# Side-chain substitutions in a minibinder designed against NusG

The target is the antitermination protein NusG from unclassified Bacillota.

Target sequence: MYWHVLFVRGGHELKIKEKINESAHDAFLPKVTKIFKSKSEMRKEDVLLFKNYVFVKSKHDTTEFQKFIQNEIQQLTGFIKLLKHDQETESLYPHEKEFLMKFANKDHVIENSIGLIEGDKIIITEGPLMGHESMIKKIDRHKRIAQLDIEMFGQLRTITVALEIISKQ

Starting binder sequence: QSDDFLELILDNFFSFRHFVNEFAADENKSEDQLQRLFLEVFSDDLGDYRRLFRSRGFFRFAIRILKRAKNEDELRALFEEYFQ

The predicted pose of the binder on its target:
């Protein structure tokens, strides 16, 4: 499976995803769970991880996929570009695909993690960060977040994912 | 004020950088065409700061900074220098 990425106008991600999913290609929008706490409740909401991008899994490499884009997608309002890098059969480098496959669930969501603090150590007991504690750059217990540095589209970016610390010793 | 703007820039750094890399090097586009396209692509993302990006001088500066900055720390420093 090749992974392709479209650069699109903000707010048009869902419409373009739905159009591509009328084909044999499998479009998706990576998301991250955010935790919102108010006085009376705590709720979770999945939000776009990468605004302005539509991800596509396809059996077609860039050459064949570009024909599909030209014939069926390029005329859509909000489409801007199929992302490419030199000598590519797909839009993402292998380590960029690996990140998404490792940390996102079957619905392409990076869910909240649950952990505890023991002395100086963070121990993740549940969720996508389990076994990857060394990737955590910093946490904020009050905001229920952890920050990770990733590479995506050839650029280094800090992303914020949900982390709840349920115990500190 | 300037902290809110910097937060918006940092939140959209990926997308703004890709826009600049794709379109700002295109010698067939005038600055006016580039500015209109930027405002179209990011209208929902810019919110209240859309007016700031309508300024031709500010837009030209922002494009230059987005081309130059290697990371978020440098981007922040360059925009902070501008607002002082």
């Amino acid at each position: 499976m090749y992974w392709h990425v479209l650069f699109v106008r903000g707010g048009h991600e869902l419409k373009i995803k739905e159009k591509i999913n009328e084909s044999a290609h499998d479009a998706f929008l990576p998301k991250v769970t955010k935790i919102f706490k108010s006085k009376s409740e705590m709720r979770k909401e999945d939000v776009l991880l990468f605004k302005n991008y539509v991800f596509v899994k396809s059996k077609h490499d860039t050459t064949e996929f570009q024909k599909f884009i030209q014939n069926e997608i390029q005329q859509l309002t909000g489409f801007i570009k199929l992302l490419k890098h030199d000598q590519e059969t797909e839009s993402l480098y292998p380590h960029e695909k690996e990140f998404l496959m490792k940390f996102a669930n079957k619905d392409h969501v990076i869910e909240n993690s649950i952990g505890l603090i023991e002395g100086d150590k963070i121990i993740i007991t549940e969720g996508p960060l389990m076994g990857h504690e060394s990737m955590i750059k910093k946490i904020d217990r009050h905001k229920r977040i952890a920050q990770l540095d990733i590479e995506m589209f050839g650029q280094l970016r800090t992303i914020t994912v949900a982390l709840e610390i349920i115990s500190k010793q | 004020q300037s902290d809110d703007f910097l937060e918006l820039i940092l939140d959209n750094f990926f997308s703004f950088r890709h826009f600049v890399n794709e379109f700002a090097a295109d010698e067939n586009k005038s600055e006016d065409q580039l500015q209109r396209l930027f405002l179209e692509v990011f209208s929902d993302d810019l919110g209240d700061y859309r007016r700031l990006f309508r300024s031709r001088g500010f837009f030209r500066f922002a494009i230059r900074i987005l081309k130059r900055a290697k990371n978020e720390d440098e981007l922040r420093a360059l925009f902070e220098e501008y607002f002082q």

Every structure and every effect on binding described here is predicted by computation, not measured.

## 1. Phe23→Tyr/Glu40→Leu

The starting design serves as the first baseline. Its Phe23, in helix 1, rests against target Ile80, while its Glu40, in helix 2, only grazes target Arg9.

The variant ranks about the same, and the baseline stands. Tyr23 keeps the Ile80 contact, and Leu40 lies against Arg9 and hydrogen-bonds to it through the backbone. Binder Phe42 gains contact with target Asn52, but binder Asn12 loses a hydrogen bond to target Lys51, and binder His18 its packing with target Tyr53. The gains and losses may cancel.

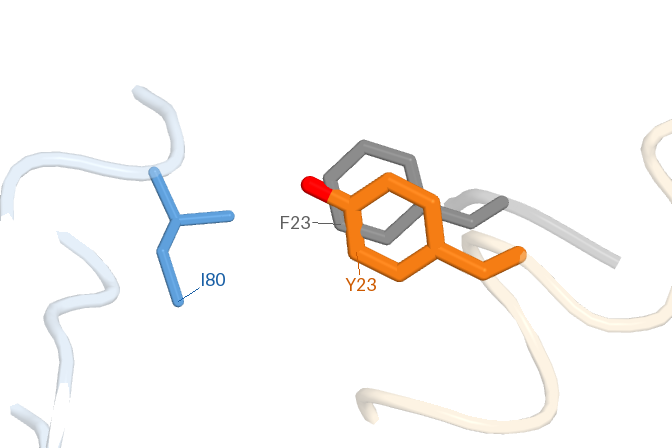
Phe23→Tyr beside target Ile80, with the old side chain in gray, the new one in orange and the target in blue. Throughout, dashed lines are the polar contacts of just the one model drawn; the text counts only contacts that most of the models share.

## 2. Phe14→Tyr

Binder Phe14, in helix 1, sits among target Tyr53, Met152, Gln155 and Arg157. The substitution adds a hydroxyl to its ring.

The modelled interface improves, and Tyr14 enters the baseline. The ring now lies along target Arg157 and Thr158, and the residue forms a hydrogen bond to the Thr158 backbone. Tyrosine probably suits this strand because it offers a polar partner to the main chain while keeping a flat surface for packing.

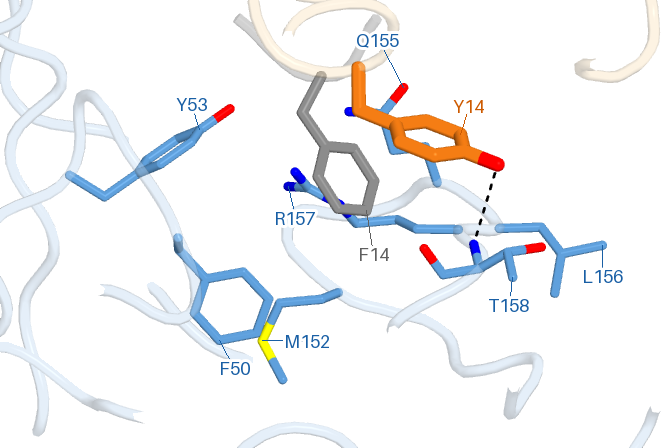
Phe14→Tyr among target residues including Tyr53, Met152, Gln155, Arg157 and Thr158.

## 3. Asp32→Glu/Arg64→Glu

Neither Asp32, in binder helix 2, nor Arg64, in helix 4, has a lasting contact with the target. One substitution lengthens an acidic side chain, and the other reverses a charge.

Predicted binding is essentially unchanged, so the pair is not kept. Neither glutamate engages the target, which probably explains the indifference.

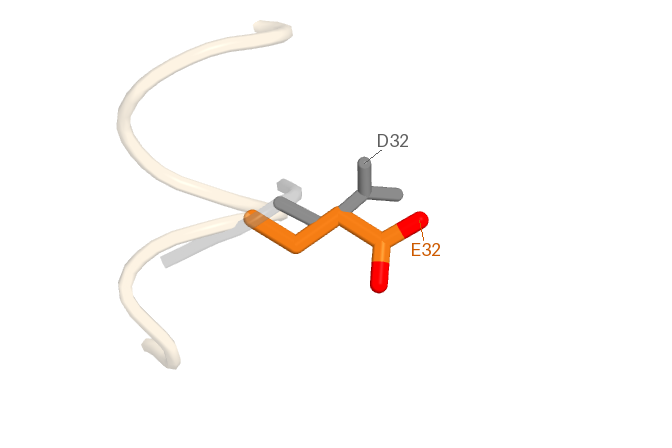
Asp32→Glu, with no target residue near enough to be drawn.

## 4. His18→Phe/Asp32→Glu

Binder His18, in helix 1, hydrogen-bonds to target Tyr53 and fits against that residue, Leu83 and Phe153. Binder Asp32 has no regular partner on the target.

This variant ranks better, and both substitutions are carried forward. Phe18 gives up the hydrogen bond and nestles against target Phe7, Tyr53 and Leu83, while Glu32 remains out of contact. A nonpolar ring plausibly matches this largely hydrophobic patch better than an imidazole does, although neither substitution is tested alone.

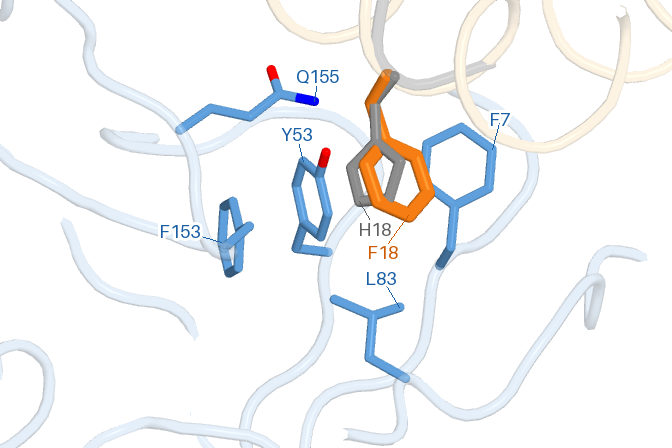
His18→Phe with target Phe7, Tyr53, Leu83, Phe153 and Gln155.

## 5. Phe18→Met/Phe23→Tyr

Both of these helix 1 rings touch target Phe7. Binder Phe18 also meets target Tyr53 and Leu83, and binder Phe23 meets target Ile80.

The modelled interface deteriorates sharply, and the baseline keeps both phenylalanines. Met18 reaches the same partners as Phe18, but Tyr23 retains only Ile80, and binder Val41 also parts from target Phe7. Looser packing around Phe7 is a likely cause. Tyr23 is tolerated in variant 1, but with different neighbours, so the loss cannot be assigned to either substitution alone.

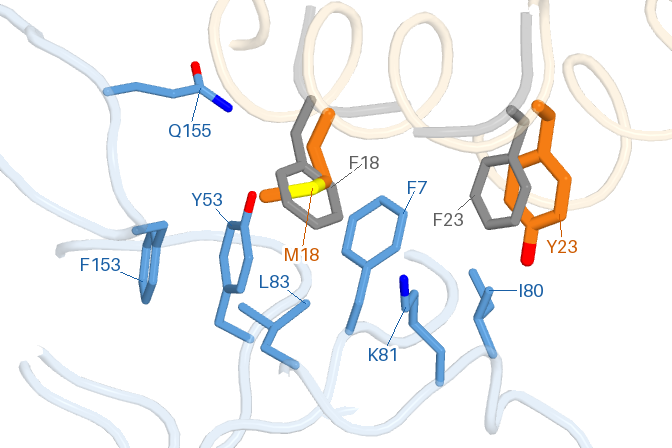
Phe18→Met/Phe23→Tyr with target residues including Phe7, Tyr53, Ile80 and Leu83.

## 6. Phe18→Asn

Here a small amide replaces the binder ring that spans target Phe7, Tyr53 and Leu83.

The variant is predicted to bind far worse and is set aside. Asn18 touches Tyr53 and hydrogen-bonds to it but no longer reaches Phe7 or Leu83, and binder Ser15 loses its packing against target Asn52. Histidine and asparagine both make the Tyr53 bond, yet the phenylalanine design outranks both. Covering the nonpolar patch seems to be worth more than that bond.

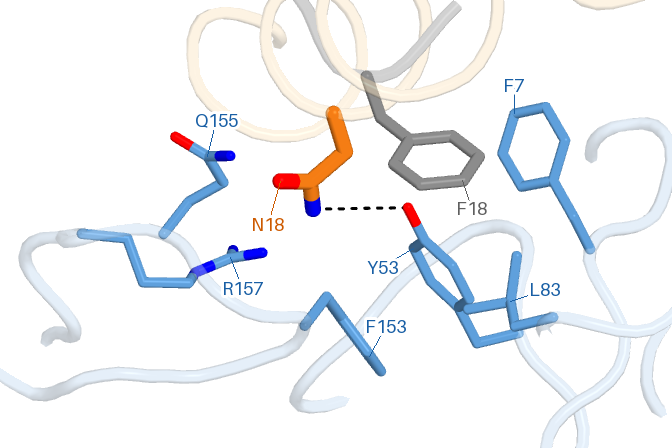
Phe18→Asn with target residues including Phe7, Tyr53 and Leu83.

## 7. Arg50→Glu

This substitution reverses the charge of binder Arg50, a helix 3 residue with no persistent target contact.

The ranking hardly moves, and the baseline is retained. Glu50 finds no target partner either. The model loses the contacts of binder Phe18 with target Tyr53 and of binder Phe19 with target Phe7, so an individual contact can evidently lapse without changing the overall prediction.

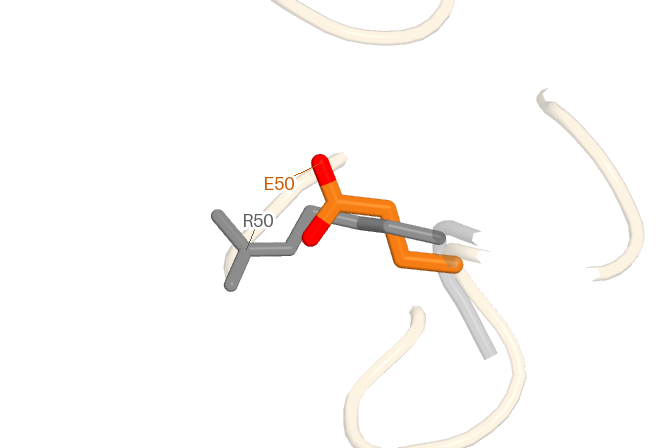
Arg50→Glu, with no target residue within drawing range.

## 8. Phe16→Met

Binder Phe16 lies in helix 1 between residues that meet the target, but has no sustained contact of its own. Methionine replaces its rigid ring with a flexible nonpolar chain.

The variant is predicted to bind better and becomes the baseline. Met16 also stays off the target, so the contacts do not explain the gain. One possibility is that it alters how helix 1 settles against the rest of the binder.

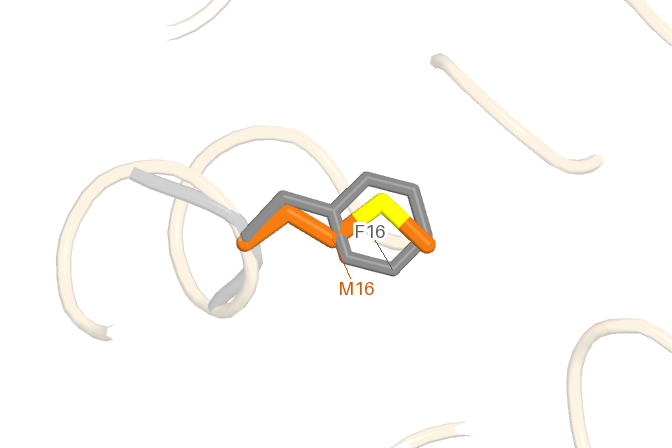
Phe16→Met, with no target residue close enough to appear.

## 9. Phe42→Thr

Phe42, in binder helix 2, only brushes target Phe7 and Asn52. Threonine is smaller, more polar and branched next to the backbone.

The variant ranks far worse, and Phe42 stays. The binder can no longer be placed reliably on the target, so there are no new contacts to interpret. So large an effect from so light a contact suggests that the ring supports the shape of the binder's own binding face.

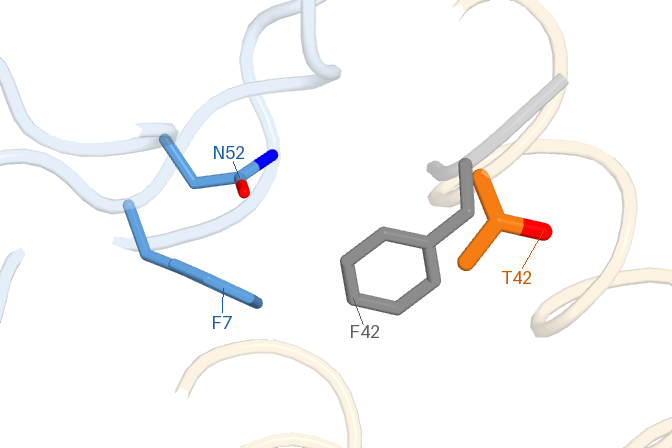
Phe42→Thr with target Phe7 and Asn52.

## 10. Glu40→Met

In the present baseline, binder Glu40 makes a backbone hydrogen bond to target Arg9. Methionine removes the charge but keeps a long side chain.

The modelled interface is neither better nor worse, and the substitution is dropped. Met40 preserves the bond and leans on target Arg9 and Ile80, while binder Ser43 gains a hydrogen bond to Arg9. As with leucine in variant 1, extra contact brings no net benefit, perhaps because this position contributes mainly through its backbone.

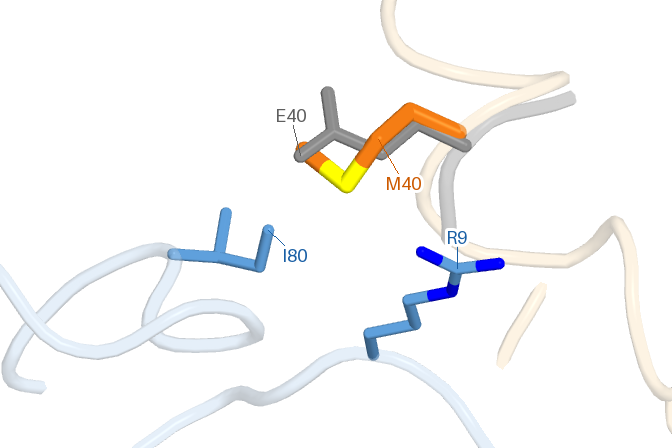
Glu40→Met beside target Arg9 and Ile80.

## 11. Tyr14→Asn/Val41→Asp

Binder Tyr14 lies along target Arg157 and Thr158 and bonds to the latter's backbone. Binder Val41, in helix 2, presses against target Phe7 and Ile80 and shares a main-chain hydrogen bond with target Gly10.

Predicted binding is far worse, and neither substitution is adopted. No trustworthy arrangement of the complex emerges. Asparagine may be too short to reach the target strand, and aspartate would bring a charge against a nonpolar surface, but their effects cannot be separated here.

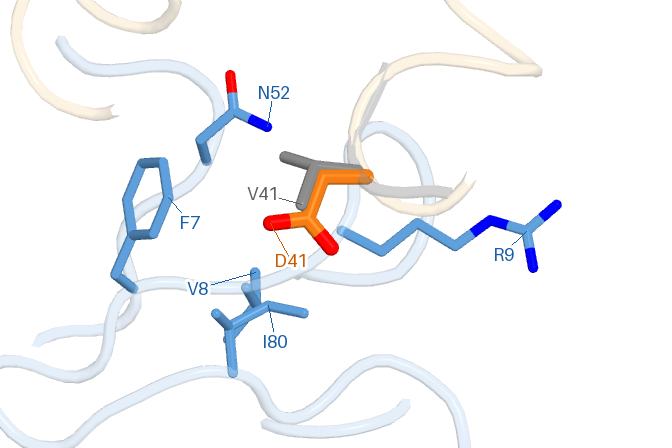
Val41→Asp, with the variant laid onto the baseline's pose, among target Phe7, Val8, Arg9, Asn52 and Ile80.

## 12. Gln1→Asn

Gln1 lies in a loop at the binder's amino terminus and has no settled target contact. The substitution shortens it by one methylene group.

The variant ranks level with the baseline, which remains in place. Asn1 is just as uninvolved, as might be expected of a conservative change outside the interface.

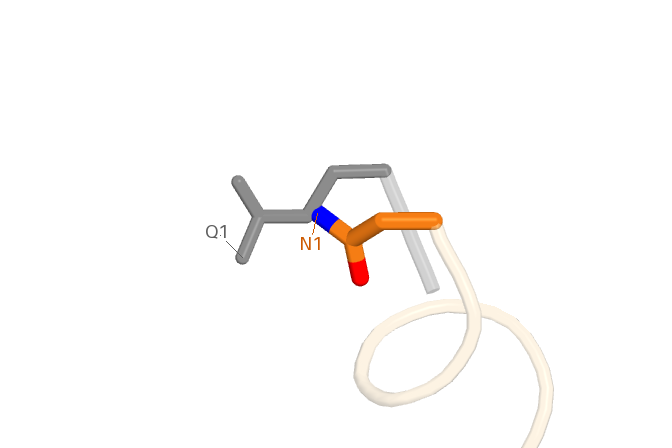
Gln1→Asn, with no target residue near enough to show.

## 13. Val41→Gln

A longer, polar side chain replaces binder Val41, which contacts target Phe7 and Ile80 and pairs its backbone with that of target Gly10.

The modelled interface deteriorates severely, and valine is retained. Gln41 touches target Arg9 and Ile80 but loses both Phe7 and the Gly10 bond. Binder Phe18 also separates from target Tyr53, binder Phe23 leaves target Phe7, and binder Glu40 loses its backbone bond to Arg9. A compact nonpolar side chain probably lets the two backbones approach closely, a reading that also fits the aspartate-containing variant 11.

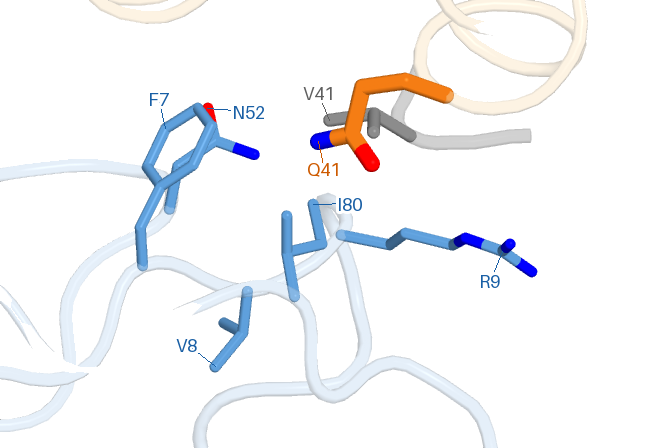
Val41→Gln with target Phe7, Val8, Arg9, Asn52 and Ile80.

## 14. Ser43→Ala

Binder Ser43, in helix 2, makes only glancing contact with target Arg9. Alanine removes its hydroxyl.

There is no appreciable change in predicted binding, and the baseline keeps serine. Ala43 meets Arg9 just as lightly, which suggests that the hydroxyl contributes little.

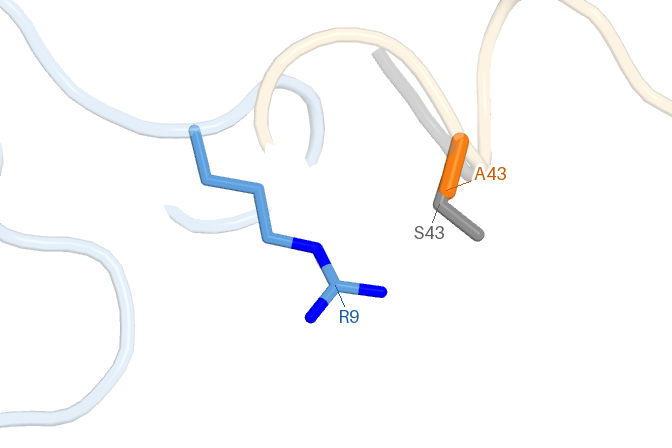
Ser43→Ala beside target Arg9.

## 15. Phe42→Met

Binder Phe42, in faint contact with target Phe7 and Asn52, is exchanged for a side chain that is still hydrophobic but has no ring.

The variant ranks much worse and is not carried forward. Met42 grazes only Asn52. Binder Asp44 gains contact with target Gly10, but binder Asn12 loses its bond to target Lys51, and binder Phe18 its contact with target Tyr53. Taken with the threonine result, this suggests that the ring's bulk and rigidity help position other interface residues, and that hydrophobicity alone is insufficient.

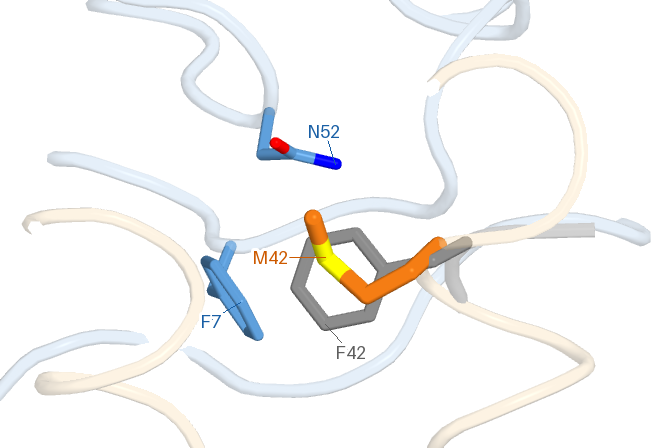
Phe42→Met with target Phe7 and Asn52.

## The final design and what the target asks of a binder

The best design overall is variant 8, which carries Phe14→Tyr/Phe16→Met/His18→Phe/Asp32→Glu. It ranks far better than the starting design, and its interface is predicted with confidence.

Final binder sequence: QSDDFLELILDNFYSMRFFVNEFAADENKSEEQLQRLFLEVFSDDLGDYRRLFRSRGFFRFAIRILKRAKNEDELRALFEEYFQ

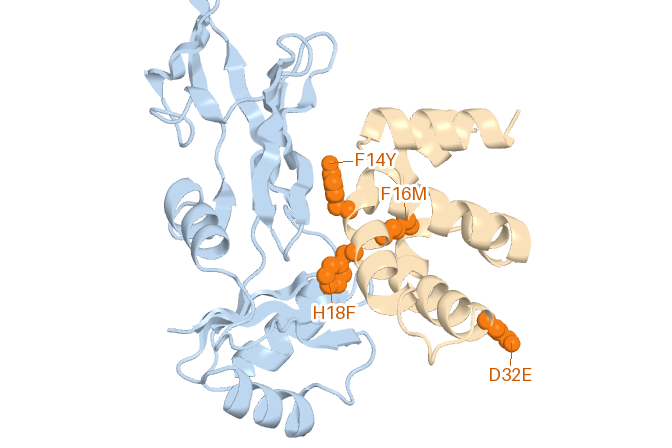
The whole final complex, with the target in pale blue, the binder in pale orange and the side chains that differ from the start as orange spheres.

The predictions favor a hydrophobic centre in which binder helices 1 and 2 converge on target Phe7. Binder Phe18, Phe19, Phe23 and Val41 all touch that ring. Of the residues tried, phenylalanine does best at position 18, where it also covers target Tyr53 and Leu83. Compact valine does best at position 41, where it also meets target Ile80 and bonds to the Gly10 backbone.

Polar contacts surround this centre. Tyrosine is favored at binder position 14, where it combines packing with a hydrogen bond to the target's Thr158 backbone. Binder Asn12 and Ser15 hydrogen-bond to target Lys51, and Ser15 also to target Asn52. Binder Arg17 bonds to the backbone of target Leu156, and binder Glu40 makes a backbone bond to target Arg9. Binder Glu22 and Asp45 form salt bridges with target Lys81 and Lys51, respectively. Of these positions only 14 and 40 are varied, so the importance of the others is untested.

The predictions also favor Phe42 and Met16 in the binder, although these have little or no direct contact with the target. They disfavor polar side chains at binder positions 18 and 41, loss of the ring at 42, and the combination of Met18 with Tyr23. The substitutions tried at binder positions 1, 32, 40, 43, 50 and 64 show no evident benefit of their own.